# Reading a Nanobody Interface on Dephospho-CoA Kinase

Midway along one of this target's surface helices sits a glutamate that three neighbouring side chains of the binder can reach at once. Acidic, exposed and flanked by greasier surface, it poses the question that runs through these notes: how does a binder satisfy charge and shape in the same small patch?

The target is dephospho-CoA kinase from the Bacteroidota/Chlorobiota group, the enzyme that completes coenzyme A synthesis; the chain shown may be one domain of it. The binder is a nanobody, a single antibody domain that makes contact mostly through three loops, CDR1, CDR2 and CDR3. Structures and rankings alike are computed here, not measured in a laboratory.

Target sequence: MGVTGGIGSGKSLVCSLFQKLDVPVLSADDIAKDLMTNDAGLRKALVRLLGSETYLPDGSLNRKVIAEKIFSAPALQKKVNALVHPKVTLEIERRMNALDGHSPYVIVEAALMYEAGLDALLDAVVVVDAEADVRIQRVMERDHTTRADVMKRMDAQWSNKRKIQEAEYVLRNDGSIRELGHNVRFLHTLFTNIAQQEPA

Starting binder sequence: EVQLVESGGGLVQTGDSLRLSCAASGSDGPIYVMAWFRQAPGKQRELVARVTITGRTKYADFAKVRFTISRDTAKQTVYLQMSSLRPEDTAVYYCAVYIGPDRYWGQGTQVTVSS

In silico complex, binder last:
Amino acid sequence: MGVTGGIGSGKSLVCSLFQKLDVPVLSADDIAKDLMTNDAGLRKALVRLLGSETYLPDGSLNRKVIAEKIFSAPALQKKVNALVHPKVTLEIERRMNALDGHSPYVIVEAALMYEAGLDALLDAVVVVDAEADVRIQRVMERDHTTRADVMKRMDAQWSNKRKIQEAEYVLRNDGSIRELGHNVRFLHTLFTNIAQQEPA
Amino acid sequence: EVQLVESGGGLVQTGDSLRLSCAASGSDGPIYVMAWFRQAPGKQRELVARVTITGRTKYADFAKVRFTISRDTAKQTVYLQMSSLRPEDTAVYYCAVYIGPDRYWGQGTQVTVSS
Repeated sequence: MGVTGGIGSGKSLVCSLFQKLDVPVLSADDIAKDLMTNDAGLRKALVRLLGSETYLPDGSLNRKVIAEKIFSAPALQKKVNALVHPKVTLEIERRMNALDGHSPYVIVEAALMYEAGLDALLDAVVVVDAEADVRIQRVMERDHTTRADVMKRMDAQWSNKRKIQEAEYVLRNDGSIRELGHNVRFLHTLFTNIAQQEPA
Repeated sequence: EVQLVESGGGLVQTGDSLRLSCAASGSDGPIYVMAWFRQAPGKQRELVARVTITGRTKYADFAKVRFTISRDTAKQTVYLQMSSLRPEDTAVYYCAVYIGPDRYWGQGTQVTVSS
């Protein structure tokens, strides 16, 4: 099962609620960071593409430098994604296979699920959604930034409307955490029943 | 340029079997997902089945008992074995391959099941 949503939708909160139900959650963003930090071939390719300052002296990612170089260079962002996404895709497949038999289903979380083509690996996708103004307000407060900056970041992603058209499930996060928790428990029951009826 | 060559469609009778195949060429990298879709007249294109590079399968509900998807990674070819065909299986069947976020389509092959 996949979980995605646009900036400010509450995707991470939804995933934490599934984790509380003992559902394994694979974070595509965390896997990408791990591979970029620890995969020797990917490190070499990224240094060639972005320069030696891509990594801090301790070997960790210099995320600020990466963000600065990519912010104004869409072609460079595309090249970085082309290096990273294939390795993330294979690692997600490997981890899903290793979890076979340990849980009725597994969550794969990704902000750019459709943009990276990760949905093709999954049985179904849940889009976490909220009204655009609610999402903008959340990001402005969280990141201490302007409405204009948030809207630029939203424009770099598929719209939530487009994601909803592609997804099998939509989970609204406009209300209370109690209401969200009820809906997550409902989906958990549904997905558990589906997994028991339909072996892979 | 990715090219998809489909074969195996045709006119058959209720209860017959068909095997569709689709060979992919011209990919710059590994093909992570290969799939079959179908589109009946007046309906939306729908997934029939897909298979990942590690062999994980997904089937539409109508297909999971009667159809089998497989792939030969060395030949970059995907197959759809269709058994116990029914008139409602009549559609154009499309091969699809996924390379990152991009999806590539074949021209489609007609499957017609007469009663």

Residues are numbered sequentially along each chain, so binder numbers may differ from antibody schemes.

## The starting interface

The glutamate is the target's E93. In the starting model, the binder's T52 and T54 hydrogen-bond to it, and R56 forms salt bridges with it and with the target's D100. All three belong to CDR2. Nearby, the side chain of R50 hydrogen-bonds to the target's backbone at A120, L121 and L122 and pairs with its D123. K58 also reaches D123, and bridges to the target's E168.

The other loops meet less polar ground. In CDR1, Y32 covers the target's P86, T89 and L90, while V33 lies against its A120. In CDR3, Y98 shares A120 and P101 rests on A116. From the framework, K64 pairs with the target's E198, although the binder's D61 brings a like charge close to that same residue.

## CDR2 across the acidic helix

The first mutant carries T54I/R56K, and it ranks far lower than the starting design, which remains the incumbent. T54 had hydrogen-bonded to the target's E93 and N97; R56 had bridged to E93 and D100 and lain along M96. The mutant's modelled placement is too uncertain to read new contacts. Isoleucine's side chain cannot hydrogen-bond, which may contribute, but K56 changes at the same time and the two effects cannot be separated.

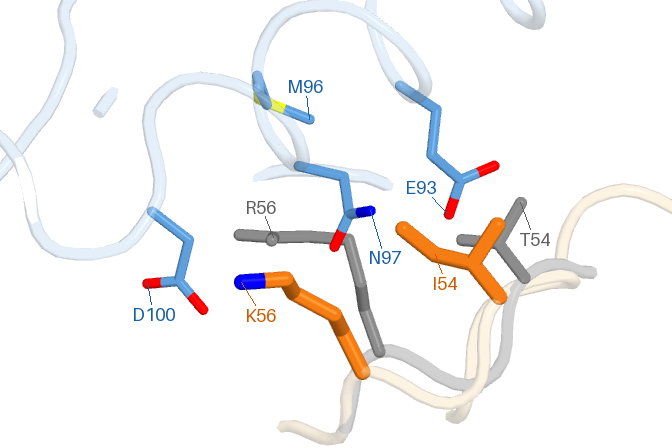
Close-up of T54I and R56K, with the old side chains gray, the new ones orange and the target's E93, M96, N97 and D100 blue. These views use one predicted model apiece and draw its polar contacts as dashes; some don't hold up in repeat predictions, and the text doesn't count them.

The next mutant joins CDR2 to CDR3 with I53R/Y98H. It ranks lower, and the incumbent stands. I53 only grazes the target's L90 and E93, whereas Y98 lies against its A120. Histidine offers that alanine a smaller, more polar ring, a possible weakness. Again the model gives no dependable placement, and the pair leaves the blame unassigned.

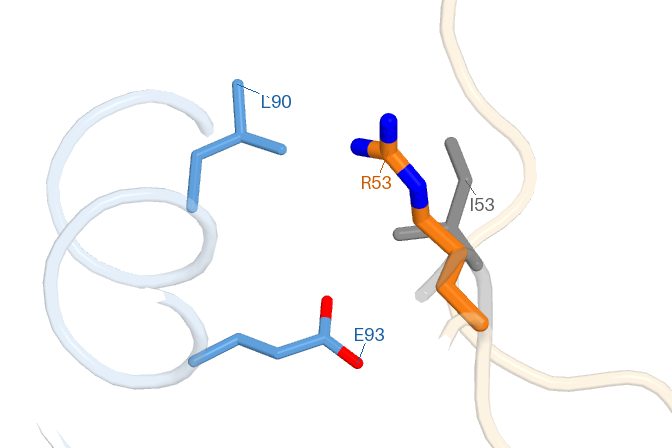
Close-up of I53R beside the target's L90 and E93.

K58H is a single replacement at the far end of CDR2. This mutant ranks lower, so K58 stays. The lysine had hydrogen-bonded to the backbone of the target's D123 and formed a salt bridge with its E168. Histidine is shorter and largely uncharged at neutral pH, so it probably serves these acidic neighbours less well. Its own contacts cannot be read with confidence.

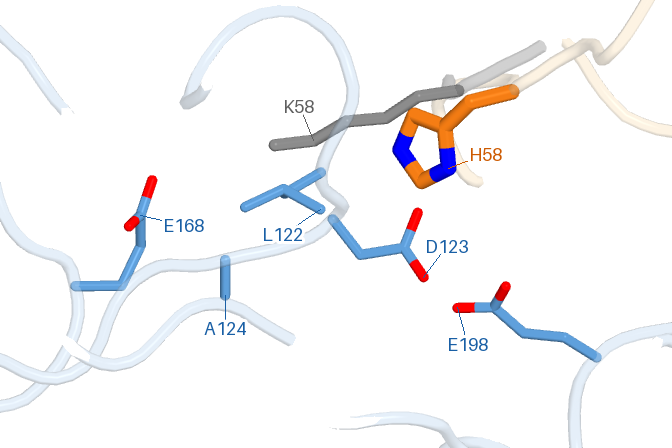
Close-up of K58H with the target's L122, D123, A124, E168 and E198.

R50K/T52W alters two adjacent contact points in CDR2. The mutant is predicted to impair binding greatly, and neither replacement is kept. R50 had held the backbone of the target's A120, L121 and L122 as well as the D123 side chain; T52 had touched E93 and L121. Tryptophan is far bulkier than threonine and may crowd this spot. Lysine keeps the positive charge at 50, but without a reliable pose its share of the loss is unknown.

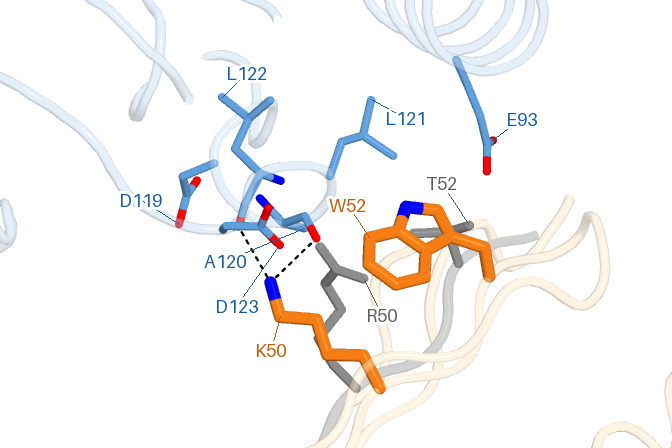
Close-up of R50K and T52W with the target's E93, D119, A120, L121, L122 and D123.

## CDR2 and CDR3 together

I53Q/D102R pairs a CDR2 replacement with one in CDR3. This mutant ranks far higher than the incumbent and takes its place, so Q53 and R102 are carried forward. The contacts do not explain so large a gain. Q53 merely skims the target's T89 and E93, much as I53 skimmed L90 and E93, and position 102 has no steady target contact before or after. Elsewhere, P30 gains a contact with the target's P86, while Y32 lets go of L90 and R56 loses its bridge to E93. Which replacement matters more remains open.

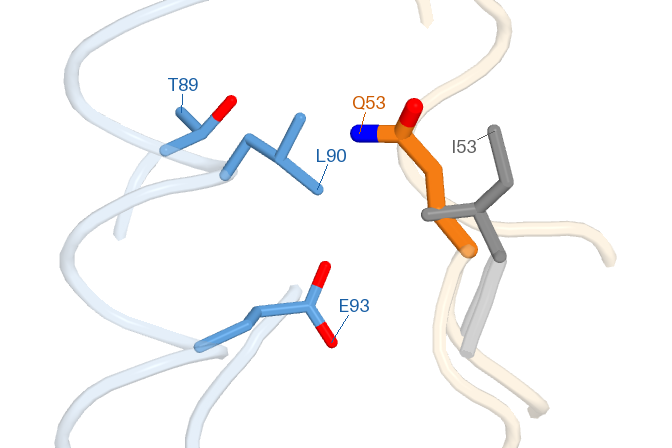
Close-up of I53Q with the target's T89, L90 and E93.

On this new incumbent, T52Y/P101K changes both loops. The mutant ranks far lower and is dropped. T52 had hydrogen-bonded to the target's E93 and touched L121; P101 had rested on E115 and A116. Tyrosine, like tryptophan before it, is much larger than threonine, so crowding at 52 is a reasonable suspicion. K101 could equally be responsible, and no trustworthy pose settles the matter.

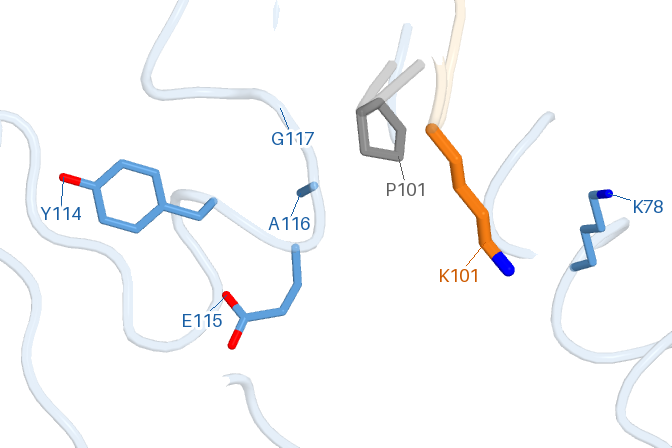
Close-up of P101K, laid onto the earlier design's pose, with the target's K78, Y114, E115, A116 and G117.

T52W/T57S brings tryptophan back to position 52 with a different partner. It too ranks far lower, leaving the incumbent unchanged. T57 has no steady target contact, and serine is a modest change from threonine, so W52 is the likelier source of trouble. That is an inference: T57S is not tested alone, and the mutant's placement is uncertain.

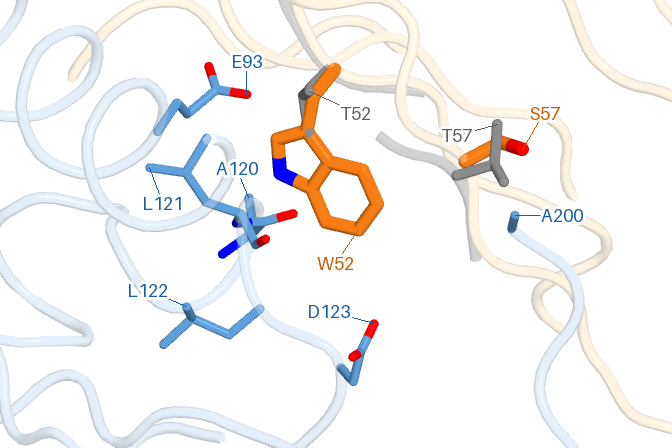
Close-up of T52W and T57S, laid onto the earlier design's pose, with the target's E93, A120, L121, L122, D123 and A200.

## The CDR3 loop

G100A adds one methyl group in CDR3. The mutant ranks higher and becomes the incumbent, carrying A100 forward. G100 had just brushed the target's A116 and G117; A100 instead lies against its H85. Y32 shifts as well: its side chain now hydrogen-bonds to the backbone of the target's G117 and touches L121, while giving up P86. The small added surface may help CDR3 settle, and since this is a lone replacement, the gain belongs to it.

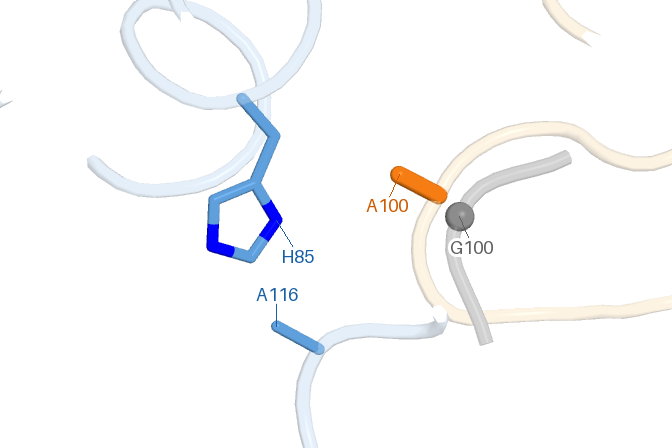
Close-up of G100A with the target's H85 and A116.

P101G, next door, is also a single replacement. It ranks far lower than the incumbent, so P101 is retained. The proline had rested on the target's A116. Glycine has no side chain to cover that alanine and makes the loop more flexible, either of which could cost binding in the prediction. The model finds no dependable pose in which to check.

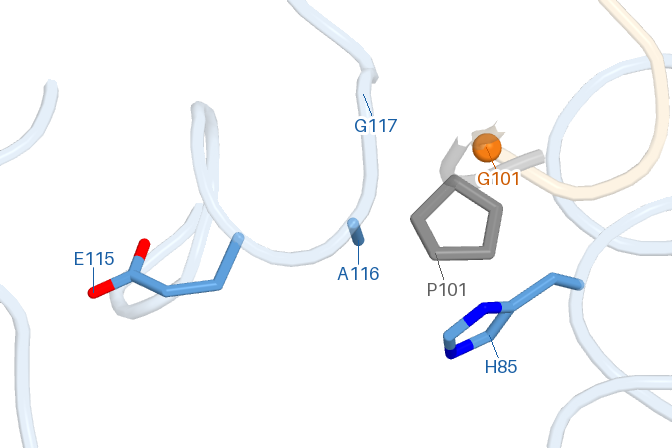
Close-up of P101G with the target's H85, E115, A116 and G117.

## The two arginines of CDR2

R56S tests position 56 alone. The mutant is predicted to impair binding severely, and the arginine stays. In the incumbent, R56 lies along the target's M96, hydrogen-bonds to N97 and forms a salt bridge with D100. Serine is short and uncharged, so it cannot replace that bridge. This is probably the main cost, though the mutant's own pose is unclear.

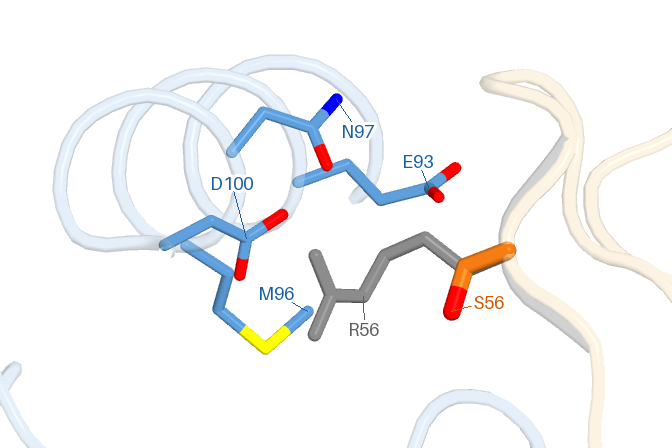
Close-up of R56S, laid onto the earlier design's pose, with the target's E93, M96, N97 and D100.

R50M asks the same of the other arginine. It ranks far lower, and R50 is kept. Methionine is fairly long but carries no charge and cannot pair with the target's D123; nor can it readily replace the arginine's hydrogen bonds to the backbone of A120, L121 and L122. With one replacement and one large loss, R50 itself looks important, even without a reliable pose for the mutant.

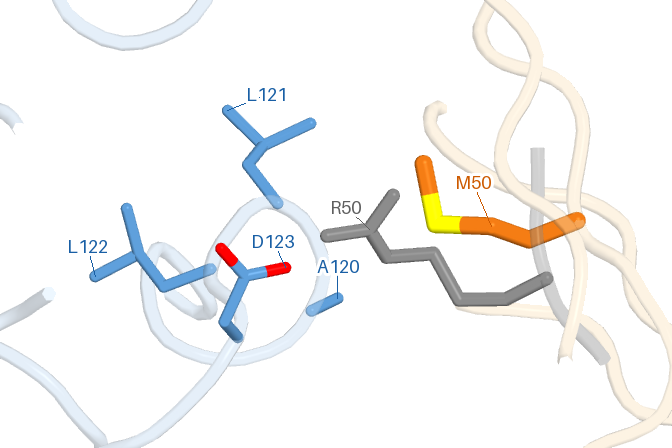
Close-up of R50M with the target's A120, L121, L122 and D123.

## CDR1 and its neighbour at position 53

P30E/Y32I changes two CDR1 residues. The mutant ranks far lower, and both originals remain. Here the new contacts can be read. E30 loses the proline's touch on the target's P86. I32 still lies against T89 and L121 but no longer hydrogen-bonds to the backbone of G117, as expected of a side chain with no polar group. Either loss may matter; the pair does not say which.

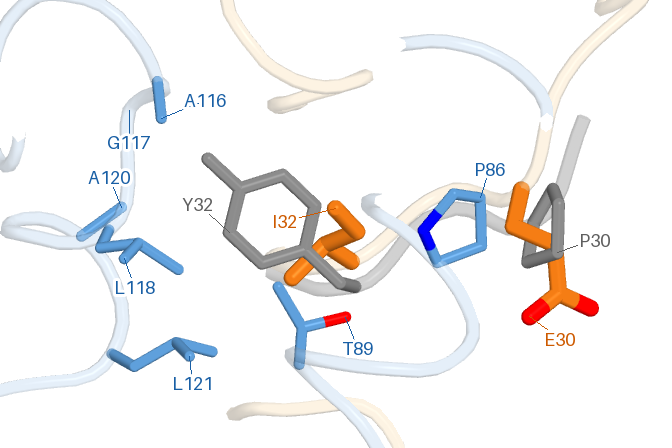
Close-up of P30E and Y32I with the target's P86, T89, A116, G117, L118, A120 and L121.

P30S/Q53L moves from CDR1 into CDR2. It ranks far lower than the incumbent, which is unchanged. S30, like E30, makes no steady contact where P30 met the target's P86. Q53 had settled against L90 in the incumbent, while L53 only grazes L90 and E93. R56 also loses its contact with M96. These small losses seem modest beside so large a drop, so the explanation is partial.

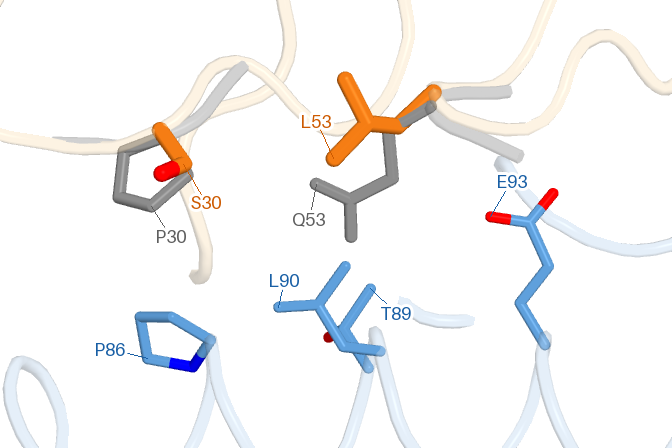
Close-up of P30S and Q53L with the target's P86, T89, L90 and E93.

Y32F/Q53P probes both sides of the same area. The mutant ranks far lower, so Y32 and Q53 stay. Phenylalanine keeps the aromatic ring and the contact with the target's T89, but lacks the hydroxyl; the hydrogen bond to the backbone of G117 disappears, along with the touch on L121. P53 leaves L90 and only skims E93, and R56 again loses M96. The missing hydroxyl is a plausible cause, shared with whatever P53 does.

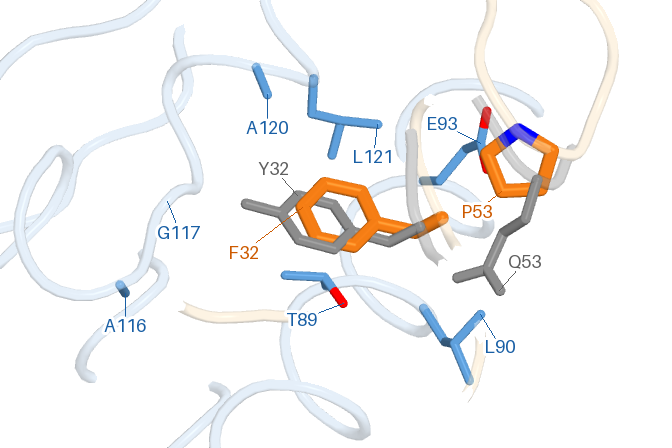
Close-up of Y32F and Q53P with the target's T89, L90, E93, A116, G117, A120 and L121.

## Returning to CDR2 and CDR3

R50Y/T52A replaces two CDR2 anchors together. It ranks far lower and is set aside. This time the model places the binder differently: Y50 lies against the target's I194, and A52 against E168 and Y169. The former contacts with E93, the A120 to L122 backbone and D123 are gone. Neither new side chain carries a charge to pair with D123, which may help explain why the old arrangement is not kept.

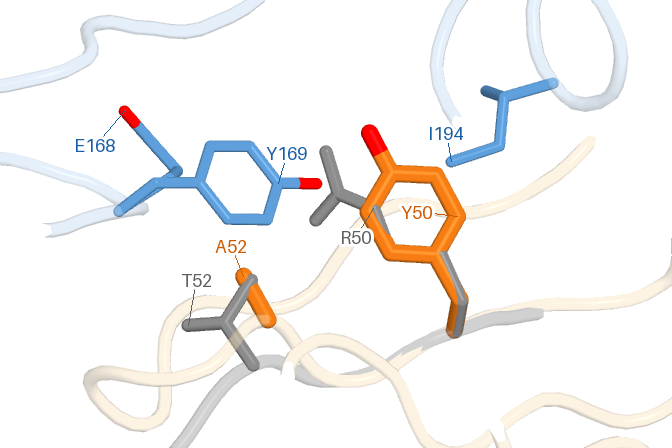
Close-up of R50Y and T52A, with the old binder laid onto the new pose and the target's E168, Y169 and I194 shown.

T54Q/Y98F makes two seemingly gentle replacements. The mutant nevertheless ranks far lower, and the incumbent holds. T54 had hydrogen-bonded to the target's E93 and N97; Y98 had lain against A120. Glutamine remains polar but is longer than threonine, so it may fit less well. F98 keeps the ring and loses the hydroxyl. With no firm pose, the damage cannot be assigned to either.

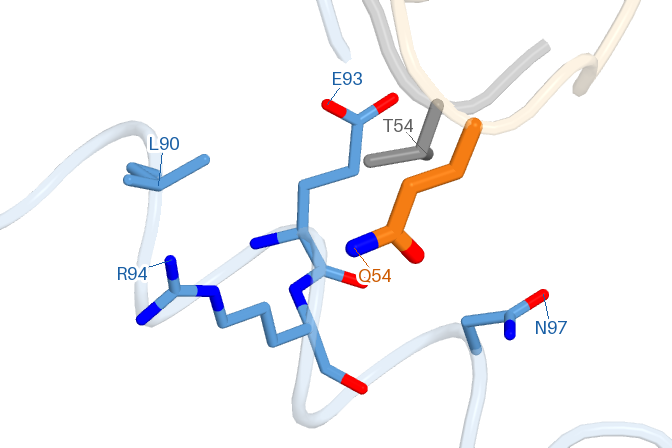
Close-up of T54Q with the target's L90, E93, R94 and N97.

R56K/A100I combines the CDR2 arginine with the recently changed CDR3 position. This mutant ranks far lower, and both incumbent residues remain. Lysine preserves the charge that R56 directs at the target's D100, but not the shape of arginine's head group. Isoleucine is much bulkier than the alanine that rests on H85, and may crowd it. The uncertain pose leaves both possibilities open.

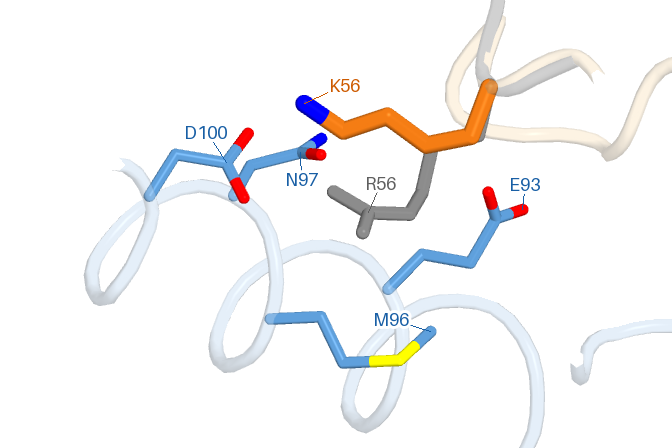
Close-up of R56K, laid onto the earlier design's pose, with the target's E93, M96, N97 and D100.

G29S/P101G puts a CDR1 replacement alongside the glycine already seen in CDR3. The mutant is predicted to improve binding and becomes the incumbent, with S29 and G101 carried forward. S29 only grazes the target's A82. G101 gives up the proline's contact with A116, but its backbone now hydrogen-bonds to H85, and the backbone of A100 does the same with N81. P101G alone ranks far lower in this same background, so the gain depends on the combination. The slight contact at S29 does not explain why.

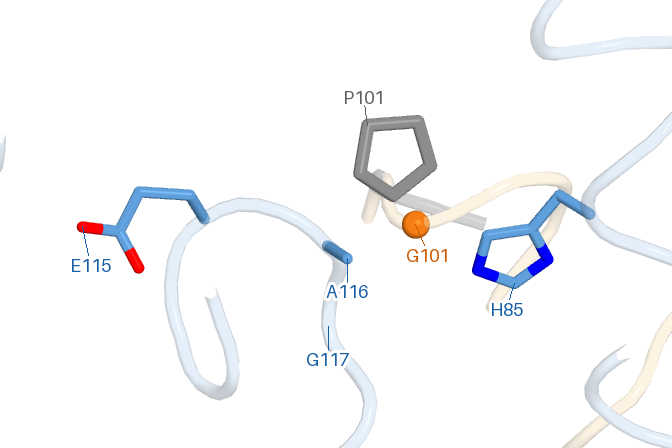
Close-up of P101G with the target's H85, E115, A116 and G117.

## The finished interface

The last incumbent is the best design overall, and it ranks far higher than the start. It carries G29S, I53Q, G100A, P101G and D102R, and its modelled interface is a confident one.

Final binder sequence: EVQLVESGGGLVQTGDSLRLSCAASGSDSPIYVMAWFRQAPGKQRELVARVTQTGRTKYADFAKVRFTISRDTAKQTVYLQMSSLRPEDTAVYYCAVYIAGRRYWGQGTQVTVSS

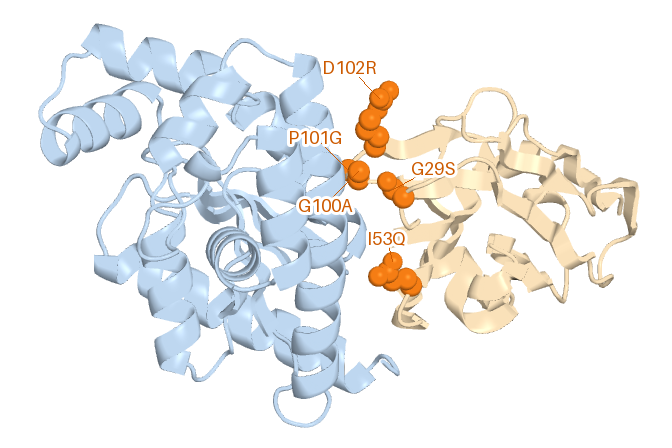
The whole final complex, with the target pale blue, the binder pale orange and the side chains that differ from the start shown as orange spheres.

## What this target wants from a binder

The predictions favor a positively charged CDR2 against an acidic strip. Position 50 wants arginine, which serves the target's D123 and the backbone of A120 to L122: methionine alone fails badly, and lysine and tyrosine fail in company. Position 56 also wants arginine, for M96, N97 and D100. Serine alone is costly there, and lysine does poorly in both of its pairings, so charge alone may not be enough. At 58, lysine suits D123 and E168 better than histidine does.

Between these anchors, the predictions favor small, polar threonines. At 52, tryptophan, tyrosine and alanine all accompany large losses, which suggests a site that is particular about size. At 54, isoleucine and glutamine fare no better. Every one of these mutants carries a second replacement, so the advice is firm in direction but not in cause. Glutamine at 53 belongs to the best design, yet its own contribution is never isolated.

In CDR1, tyrosine at 32 offers both a ring for T89 and L121 and a hydroxyl for the backbone of G117; isoleucine and phenylalanine lose that hydrogen bond, each alongside another change. Proline at 30 is worth keeping for its contact with P86, with the same caution.

CDR3 favors compactness near H85. Alanine at 100 improves on glycine by itself, while isoleucine, paired with R56K, does not succeed. Tyrosine at 98 covers A120, and neither paired replacement there does well. Glycine at 101 is predicted to help only in the company of serine at 29, a reminder that a replacement's value depends on its background. Arginine at 102 arrives with a large gain but has no clear partner, and in the final model it sits near the like charge of the target's K78, so its role remains unsettled.

What to avoid, then, is removing charge from 50 or 56, placing bulk at 52, and assuming that a similar-looking side chain will do the same job.